The target is the iron-sulfur cluster assembly protein CyaY from Buchnera aphidicola subsp. Baizongia pistaciae.

Target sequence: MKKNNSNPLKINEYHTLVNKLFLLIEENIDKNQEKCDIDCELHHNMLIINLNNTNQVIINKQESLKQIWLATKKNGYHFEYINKQWICNRTKKDFWNVLQESCVYQTNKCIQFLKNIY

Starting antibody Fv, with VH and VL each numbered sequentially: VH: QVQLVQSGAEVKKPGSSVKVSCKASGYTSKASGISWVRQAPGQGLEWIGGIIPILDTTNYNAKFQGRVTITVDKSTTTAYMELSSLRSEDTAVYFCARARLFGDGQLFTVWGQGTTVTVSS VL: DIQMTQSPSSLSASVGDRVTITCKASQSIDSYLAWYQQKPGKAPKFLIYAADTRASGVPDRFSGSGSGTDFTLTISSLQPEDFATYFCQQYYSKPYTFGQGTKLEIK

The two are predicted to dock like this:
Amino acid sequence: MKKNNSNPLKINEYHTLVNKLFLLIEENIDKNQEKCDIDCELHHNMLIINLNNTNQVIINKQESLKQIWLATKKNGYHFEYINKQWICNRTKKDFWNVLQESCVYQTNKCIQFLKNIY
Amino acid sequence: QVQLVQSGAEVKKPGSSVKVSCKASGYTSKASGISWVRQAPGQGLEWIGGIIPILDTTNYNAKFQGRVTITVDKSTTTAYMELSSLRSEDTAVYFCARARLFGDGQLFTVWGQGTTVTVSS
Amino acid sequence: DIQMTQSPSSLSASVGDRVTITCKASQSIDSYLAWYQQKPGKAPKFLIYAADTRASGVPDRFSGSGSGTDFTLTISSLQPEDFATYFCQQYYSKPYTFGQGTKLEIK
């Protein structure tokens, strides 16, 4: 039986989209570094955001599912690319909103992530 | 914002070495590295090599194999490129650039002002 | 090594013109193609990546397209500040290589 949503995203398109997302996250952290104790590093297709204290936000590729996973100490989110947005498949929240929420409390409301950097 | 500031112009004789510095001011992400690119007079751009500290890797263009060494001093946030056995064709402007990973490749997102190296007898 | 060939080598255009610069790779580089702008006496400036995506702060009159071996940079309405030399770069494999440049002159 054929799926109605067959092949909306090819694997090379998935990689390009994820690589763009990672670049945007790095650029946001650069812009916030002067006022926030925040840093990031990329390991084995995993982007780690280090916050003021010992807390981390971990973002990794899930290539076989064409997903992005975001994990904190308390929560985990799985995102699919739908209508030009990364949307959590369980909560229906947008990736950037989840990222912002995950980092704001740990930086004492210091950081603001923007999808478009001007 | 990050800025890359390079050392001043150099005039060198054939057979000698040059060491160009590239100091990062502002934020230096652990996820990025420094690459070196040169531009001979009236010519295009040529990648020399680069260092990505978090991957513990240094890569060189084979064209420069054995003549180039790229290093980073973390305490001063300064990268260095040393080119030895200089020839007249090494006359160029040498740029450092912040290398950002994009998959397995690198993008050169911020550039230093360039260092003119002139090799003449 | 992957050779990157740009055309034209130079061109002149008027303010408001639509200009197109092409870049051809000697083998497929998928969409691993960047464009840089370089003004006289200055360092290159990061312009476009992934063939079609503008870097932060780049005006929307700049657009890129292509995949595989054939790529295009388009300026939809040329402005006086767009006078520069433009370089493409492949980052598909090492050594990373650049096109020879296209000099854009404003009339």
């Amino acid at each position: 039986m054929k799926k109605n949503n067959s092949n909306p995203l090819k694997i090379n398109e998935y990689h390009t989209l994820v690589n763009k997302l990672f670049l945007l996250i790095e650029e946001n952290i650069d812009k916030n570094q002067e006022k926030c104790d925040i840093d990031c590093e990329l390991h084995h297709n995993m982007l780690i955001i280090n916050l003021n204290n010992t807390n981390q936000v971990i973002i990794n590729k899930q290539e076989s599912l064409k997903q992005i996973w975001l994990a904190t100490k308390k929560n985990g989110y799985h995102f699919e690319y739908i209508n030009k947005q990364w949307i959590c498949n369980r909560t229906k929240k947008d990736f950037w909103n989840v990222l912002q929420e995950s980092c704001v409390y740990q930086t004492n409301k210091c950081i603001q992530f923007l999808k478009n950097i001007y | 914002q990050v800025q890359l500031v390079q050392s001043g112009a150099e005039v060198k004789k054939p057979g000698s070495s040059v060491k160009v510095s590239c100091k990062a001011s502002g934020y230096t992400s652990k996820a990025s590295g420094i690459s070196w690119v040169r531009q001979a007079p009236g010519q295009g751009l040529e990648w020399i090599g680069g260092i990505i500290p978090i991957l513990d890797t240094t890569n060189y263009n084979a064209k420069f194999q054995g003549r180039v060494t790229i290093t980073v001093d973390k305490s001063t946030t300064t990268a260095y490129m040393e080119l030895s056995s200089l020839r007249s064709e090494d006359t160029a402007v040498y740029f450092c650039a912040r290398a950002r990973l994009f998959g397995d490749g690198q993008l050169f997102t911020v550039w230093g002002q360039g260092t003119t190296v002139t090799v003449s007898s | 090594d992957i050779q990157m060939t740009q055309s034209p080598s130079s061109l002149s255009a008027s303010v408001g013109d639509r200009v197109t610069i092409t870049c051809k790779a000697s083998q497929s580089i998928d969409s691993y193609l960047a464009w840089y702008q370089q003004k006289p006496g200055k360092a290159p400036k990061f312009l476009i990546y992934a063939a079609d995506t503008r870097a932060s702060g780049v005006p929307d009159r700049f657009s890129g397209s292509g995949s595989g071996t054939d790529f295009t940079l388009t300026i939809s309405s040329l402005q006086p500040e767009d006078f520069a030399t433009y370089f493409c770069q492949q980052y598909y494999s090492k050594p990373y290589t650049f096109g020879q440049g296209t000099k854009l002159e404003i009339k």

Nothing here is measured in the laboratory: the structures and the effects on binding are all computed predictions.

The first mutant carries the replacement VH I54Y in CDR-H2, where the isoleucine rests against target E41. Predicted binding is improved over the starting design, and this mutant becomes the incumbent, the design on which further replacements are made and against which they are judged. The tyrosine keeps the contact with target E41, extends to L42 and hydrogen-bonds to the L42 backbone. A larger, aromatic side chain with a polar tip probably covers this strand better than isoleucine can.

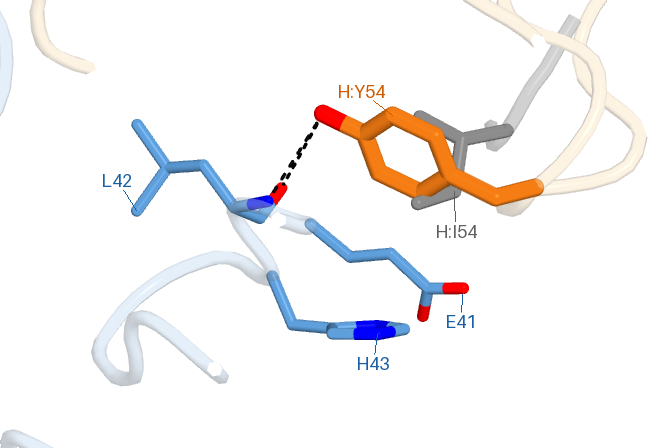
VH I54Y beside target E41, L42 and H43, with the old side chain in gray, the new one in orange and target residues in blue. Dashes in these pictures mark polar contacts in a single prediction; the text goes by what most predictions agree on, which may be fewer bonds.

The next mutant combines VH T28I in CDR-H1 with VL K94S in CDR-L3. The threonine only grazes target Q33, and the lysine has no steady partner. Predicted binding is essentially unchanged, so the incumbent stays. Neither new residue engages the target. Elsewhere, VH Y27 gains contacts while VH Y54 loses its hold on target L42, so gains and losses may cancel.

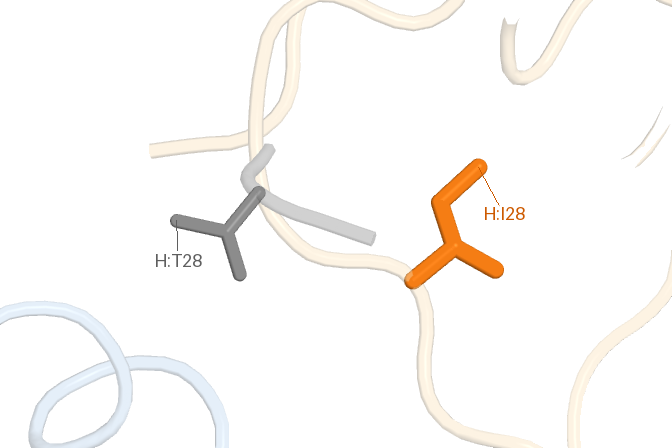
VH T28I, with the old binder overlaid on the new pose and no target residue near enough to draw.

Now take VH S29K in CDR-H1 with VL D30N in CDR-L1. Neither original residue touches the target consistently. The pair improves predicted binding, and both replacements enter the incumbent. VH K29 forms a salt bridge with target D37 and lies against D39, while neighboring VH K30 gains a bridge to target E41. VL N30 just brushes target N12. Added positive charge beside an acidic patch is a plausible explanation, though this mutant alone cannot divide the credit.

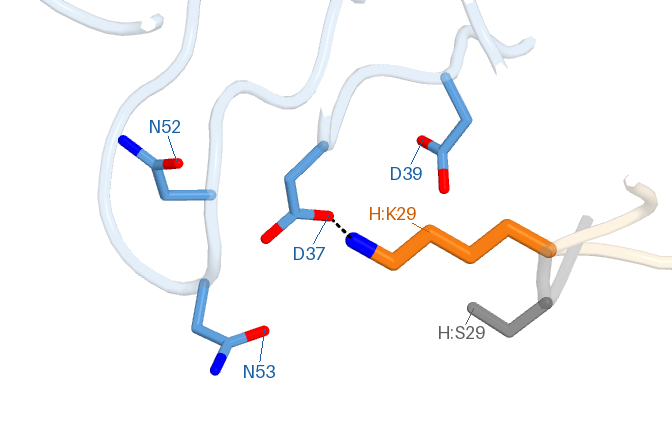
VH S29K with target D37, D39, N52 and N53.

VH D104P, in CDR-H3, is paired with VL K94S. The aspartate hydrogen-bonds to target H44, and the lysine makes no lasting contact. Predicted binding is sharply reduced, and the antibody can no longer be placed reliably on the target. Since VL K94S is tolerated in an earlier pair, suspicion falls on the proline, which removes a hydrogen-bonding side chain and restricts the loop's backbone.

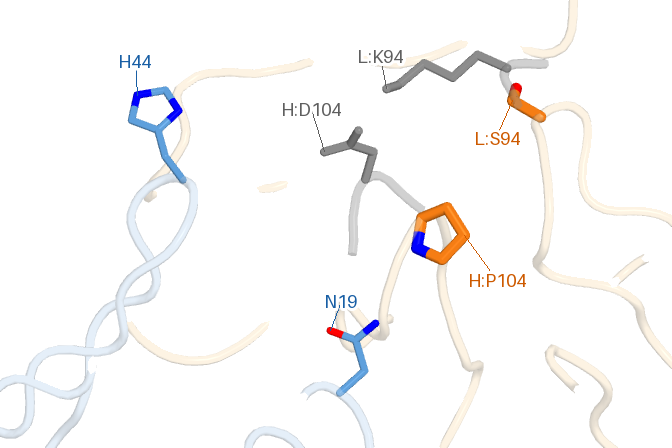
VH D104P and VL K94S, shown with target N19 and H44.

VH K29S is tried on its own, at the lysine that pairs with target D37 and leans on D39. The result is reduced predicted binding, so the lysine stays. Serine still touches target D39 and finds a hydrogen bond to Q33, but it offers the aspartates no opposite charge. This single replacement shows that VH K29 contributes in its own right, most likely through electrostatics.

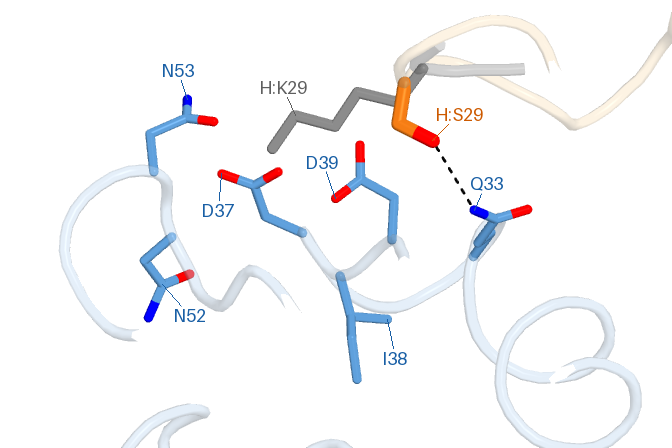
VH K29S among target residues including Q33, D37, I38 and D39.

Consider VH F102N in CDR-H3 together with VL R54W in CDR-L2. The phenylalanine lies against N19 and K20 on the target helix, while the arginine has no regular partner. Predicted binding is greatly reduced. The antibody adopts a different pose, in which VH N102 hydrogen-bonds to the backbone of target L42 and touches H43, and VL W54 skims target L23. Losing a broad aromatic face on the helix may undo the original arrangement, although the bulky tryptophan could also be responsible.

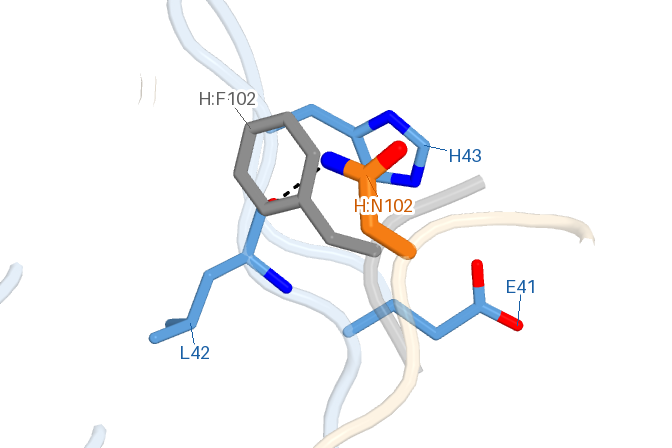
VH F102N with target E41, L42 and H43, the old binder overlaid on the new pose.

VH K29S returns, this time with VL K94S. Of the two lysines, only the VH one has steady partners, target D37 and D39. Predicted binding is reduced. VH S29 makes a backbone hydrogen bond to target Q33, VH K30 loses contacts with target D39 and E41, and VL S94 remains unengaged. The likely cause is once more the loss of charge in CDR-H1, with little effect from VL.

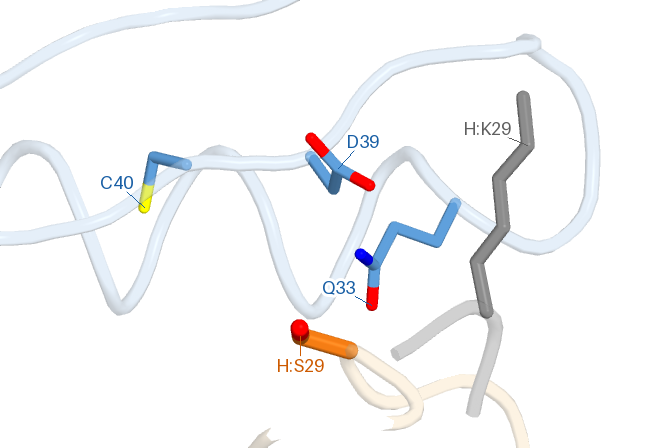
VH K29S with target Q33, D39 and C40, the old binder overlaid on the new pose.

The following mutant joins VH K29N to VH Y54I. The lysine meets target D37 and D39, and the tyrosine covers target E41 and L42, with a hydrogen bond to the L42 backbone. Here the reduction in predicted binding is large. The asparagine finds no lasting partner, and the isoleucine reaches only target E41. Two attachments along the same stretch of target disappear together, which probably explains why the loss exceeds that of VH K29S alone.

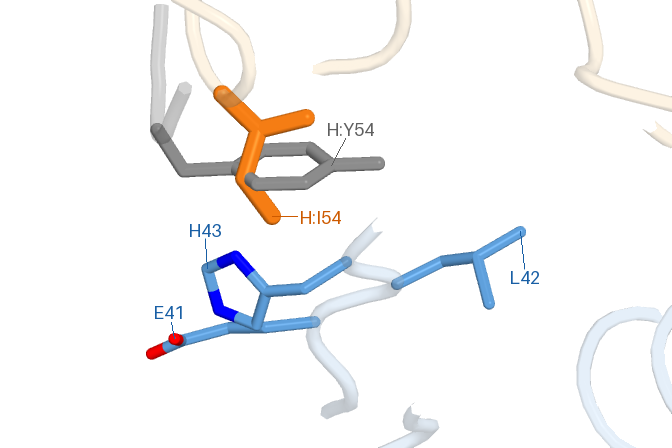
VH Y54I beside target E41, L42 and H43.

VH L55F changes a CDR-H2 leucine that sits against target H43. This one replacement leaves predicted binding much reduced. Phenylalanine still contacts the histidine, but the pose shifts: VH Y27 moves from target Q33 and E34 to D30 and K31, and VH K30 no longer rests on target D39. The ring may be too bulky for the original fit. Note that a residue can keep its own partner while contacts in another loop change.

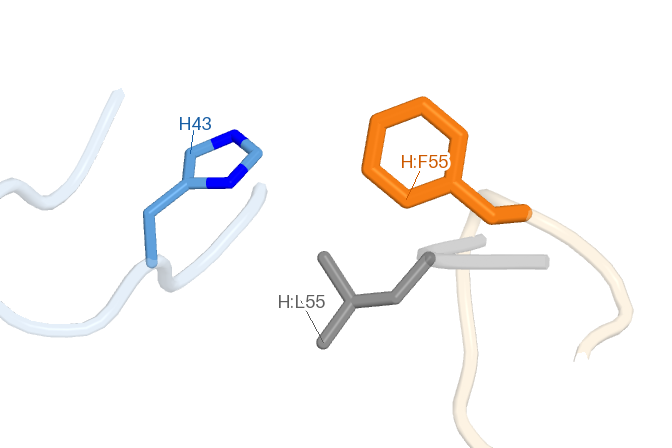
VH L55F with target H43, the old binder overlaid on the new pose.

Next come VH Y27N and VL N30L. The tyrosine, in CDR-H1, lies across target Q33 and E34, and the VL asparagine has only a glancing contact with target N12. Predicted binding is about the same, and neither replacement is kept. VH N27 retains target E34, and VL L30 stays at the edge of target N12. VH K29 loses its salt bridge, while VH F102 gains a contact with target T16. An aromatic ring at VH 27 appears dispensable in this setting.

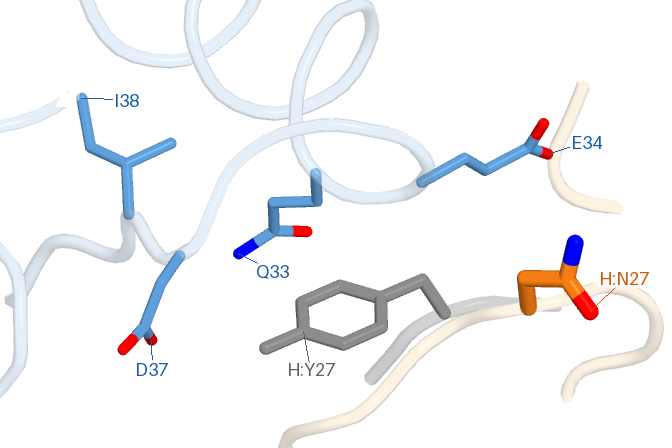
VH Y27N with target Q33, E34, D37 and I38.

VH L55F is now combined with VH D104V. The original residues meet adjacent target histidines, the leucine resting on H43 and the aspartate hydrogen-bonding to H44. Predicted binding is severely reduced, and no dependable pose emerges from which to read new contacts. The phenylalanine is already damaging alone, so the share due to valine is unknown, though its side chain cannot make the aspartate's hydrogen bond.

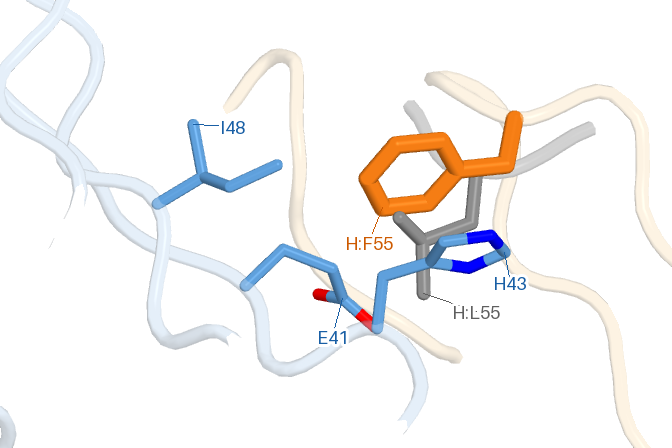
VH L55F with target E41, H43 and I48, the old binder overlaid on the new pose.

In CDR-L2, VL T53K replaces a threonine that hydrogen-bonds to target K20. The mutant shows strongly reduced predicted binding, and its position on the target is uncertain. A reasonable inference is that a long, positive side chain is repelled by target K20. It may also disturb the salt bridge between that lysine and neighboring VL D52. Whether an added lysine helps depends on which part of the target it faces.

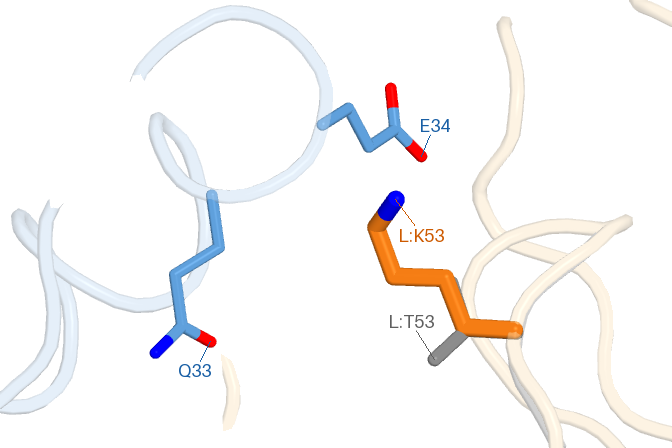
VL T53K with target Q33 and E34, the old binder overlaid on the new pose.

Another mutant pairs VH R100N in CDR-H3 with VL S56M in CDR-L2. The arginine lies along target L23 and E26 and forms salt bridges with E26 and D30; the serine lightly touches target E27, I117 and Y118. Predicted binding is greatly reduced, with no trustworthy arrangement of the complex. Asparagine has neither the reach nor the charge to bridge two acidic residues, making it the likelier cause, but the methionine is not tested separately.

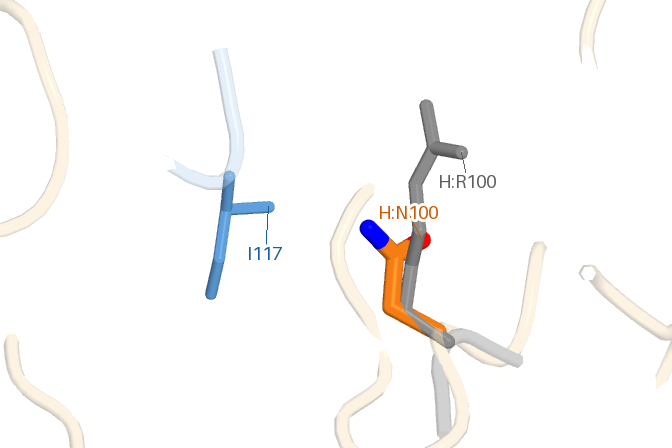
VH R100N with target I117, the old binder overlaid on the new pose.

Now take VH G26N in CDR-H1 with VL S56L. The glycine has no steady contact, and the serine only grazes target E27, I117 and Y118. Predicted binding is improved, and both replacements pass into the incumbent. VL L56 settles among target L24, E27, N28, K31 and L114, and its backbone hydrogen-bonds to E27. VH N26 touches target Q33. The pose shifts so that VH Q1 and V2 form backbone hydrogen bonds with target K31 and D30, while VH K29 gives up its salt bridge. The leucine probably helps by covering two target leucines and the nonpolar parts of nearby side chains, though this pair does not isolate it.

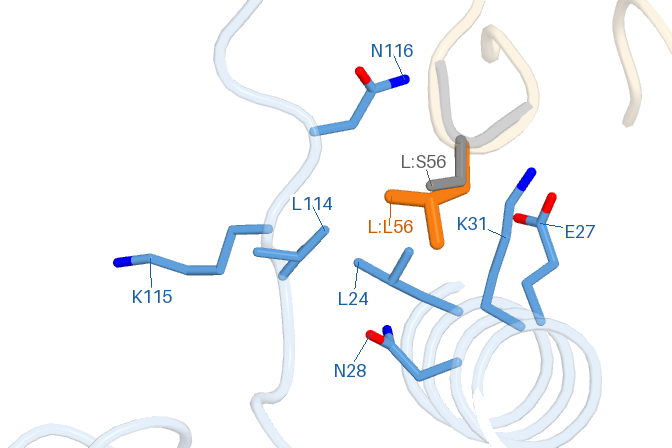
VL S56L among target residues including L24, E27, N28, K31 and L114, the old binder overlaid on the new pose.

VL T53S and VL L56S both alter CDR-L2. The threonine hydrogen-bonds to target K20, and the leucine sits between the target helix and L114. Together they leave predicted binding much reduced. VL S53 preserves the hydrogen bond, but VL S56 contacts only target Y118, and in the shifted pose VH Q1 loses target K31. Because the bond at VL 53 survives, loss of the leucine is the more likely explanation.

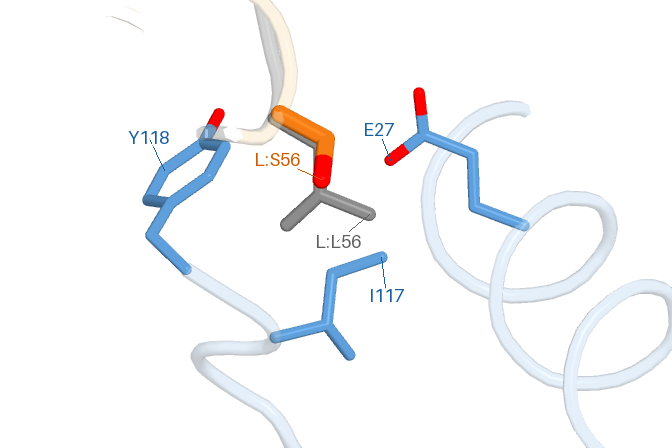
VL L56S with target E27, I117 and Y118, the old binder overlaid on the new pose.

The next mutant has VH T28I and VH K29S. In the current incumbent the threonine skirts target Q33, D37, I38 and D39, and the lysine has no consistent partner. Predicted binding is sharply reduced. VH I28 makes no steady contact, VH S29 just reaches target D30 and C40, and the pose moves, parting VH Q1 from target K31. The direct contacts of the replaced residues do not explain so large a loss. Loop shape or longer-range attraction to the acidic patch may matter.

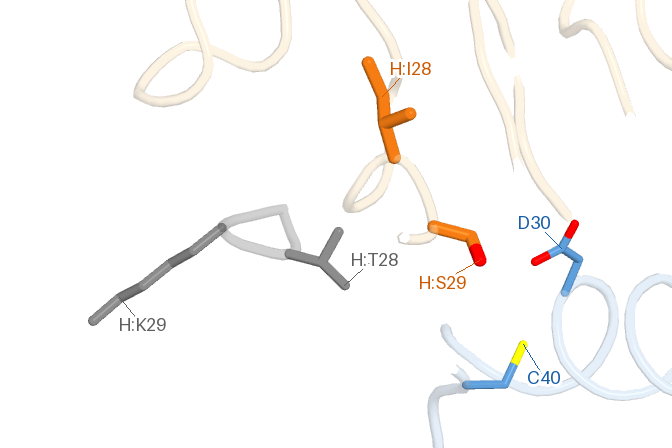
VH T28I and VH K29S with target D30 and C40, the old binder overlaid on the new pose.

VH N26G alone restores glycine where the asparagine rests on target Q33. Predicted binding is effectively unchanged, and the incumbent keeps its asparagine. The glycine brushes target E34, VH K29 regains its salt bridge to target D37, and VH Q1 loses some contact with target K31. Since VH 26 can revert at little cost, the earlier gain from VH G26N with VL S56L probably belongs mainly to the leucine.

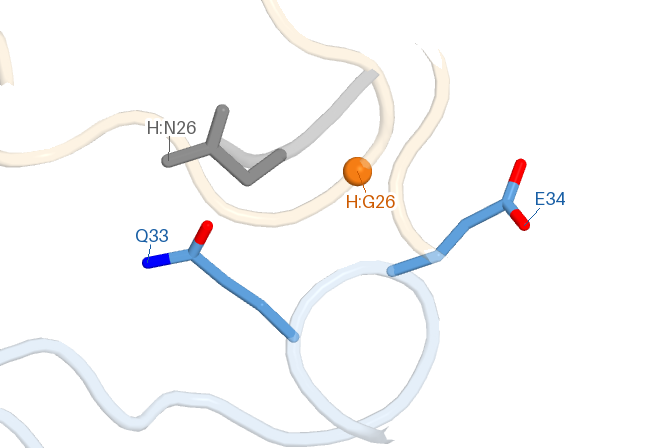
VH N26G beside target Q33 and E34.

VH K30H exchanges a CDR-H1 lysine that lies against target D39. There is no appreciable change in predicted binding, so the incumbent stands. The histidine touches target Q33 instead, and VH Y27 gains a backbone hydrogen bond with target E34. These contacts may make up for those lost, and lysine does not seem essential at VH 30.

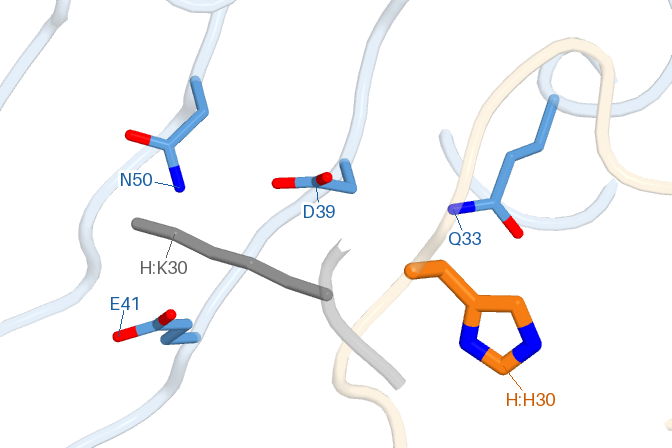
VH K30H with target Q33, D39, E41 and N50.

VH T109R, in CDR-H3, comes with VL L56Y. The threonine hydrogen-bonds to target D30, and the leucine contacts target L24, E27, N28, K31 and L114. Predicted binding is greatly reduced. VH R109 forms a salt bridge with target E27 and a hydrogen bond to Y118, while VL Y56 lies on the target's C-terminal N116, I117 and Y118. The pose shifts, and VH Q1 loses target K31. Tyrosine may be too large for the leucine's site, or arginine may compete for the space around target E27; the two effects cannot be separated.

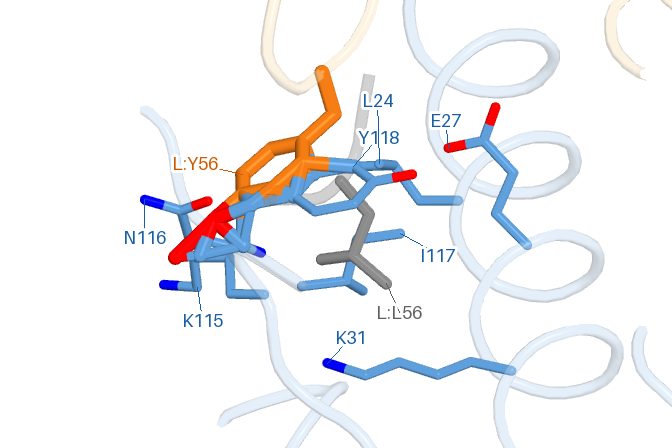
VL L56Y among target residues including L24, E27, K31, N116, I117 and Y118.

The best design overall is the incumbent carrying VH G26N, S29K and I54Y with VL D30N and S56L. Its predicted binding is greatly improved over the starting design, and its interface is modeled with confidence.

Final sequence: VH: QVQLVQSGAEVKKPGSSVKVSCKASNYTKKASGISWVRQAPGQGLEWIGGIIPYLDTTNYNAKFQGRVTITVDKSTTTAYMELSSLRSEDTAVYFCARARLFGDGQLFTVWGQGTTVTVSS VL: DIQMTQSPSSLSASVGDRVTITCKASQSINSYLAWYQQKPGKAPKFLIYAADTRALGVPDRFSGSGSGTDFTLTISSLQPEDFATYFCQQYYSKPYTFGQGTKLEIK

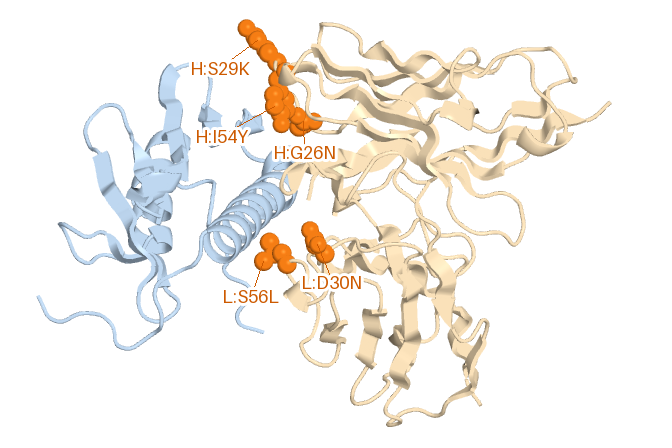
The whole final complex, with the target in pale blue, the binder in pale orange and side chains that differ from the start as orange spheres.

Along the target helix, the predictions favor leucine at VL 56, where it can reach target L24 and L114; mutants that put serine or tyrosine in its place fare much worse. They also favor keeping arginine at VH 100 against target E26 and D30, and an aromatic ring at VH 102 against target N19, K20 and L23, although both conclusions rest on paired replacements. Target K20 is well served by acidic VL D52 and a small hydroxyl side chain at VL 53, where lysine should be avoided.

Along the target's stretch from D37 to H44, the predictions favor lysine at VH 29 near the acidic residues, even though its salt bridge comes and goes, and tyrosine at VH 54 to reach the backbone of target L42. VH 55 does better with leucine than with phenylalanine. Aspartate is the safer choice at VH 104, since mutants carrying proline or valine there lose a reliable pose. VH 26, 27 and 30 and VL 30 and 94 appear more permissive. Overall, the predictions favor positive charge facing the target's acidic patches and nonpolar side chains sized to their sites, with no added positive charge beside target K20 and no extra bulk against target H43.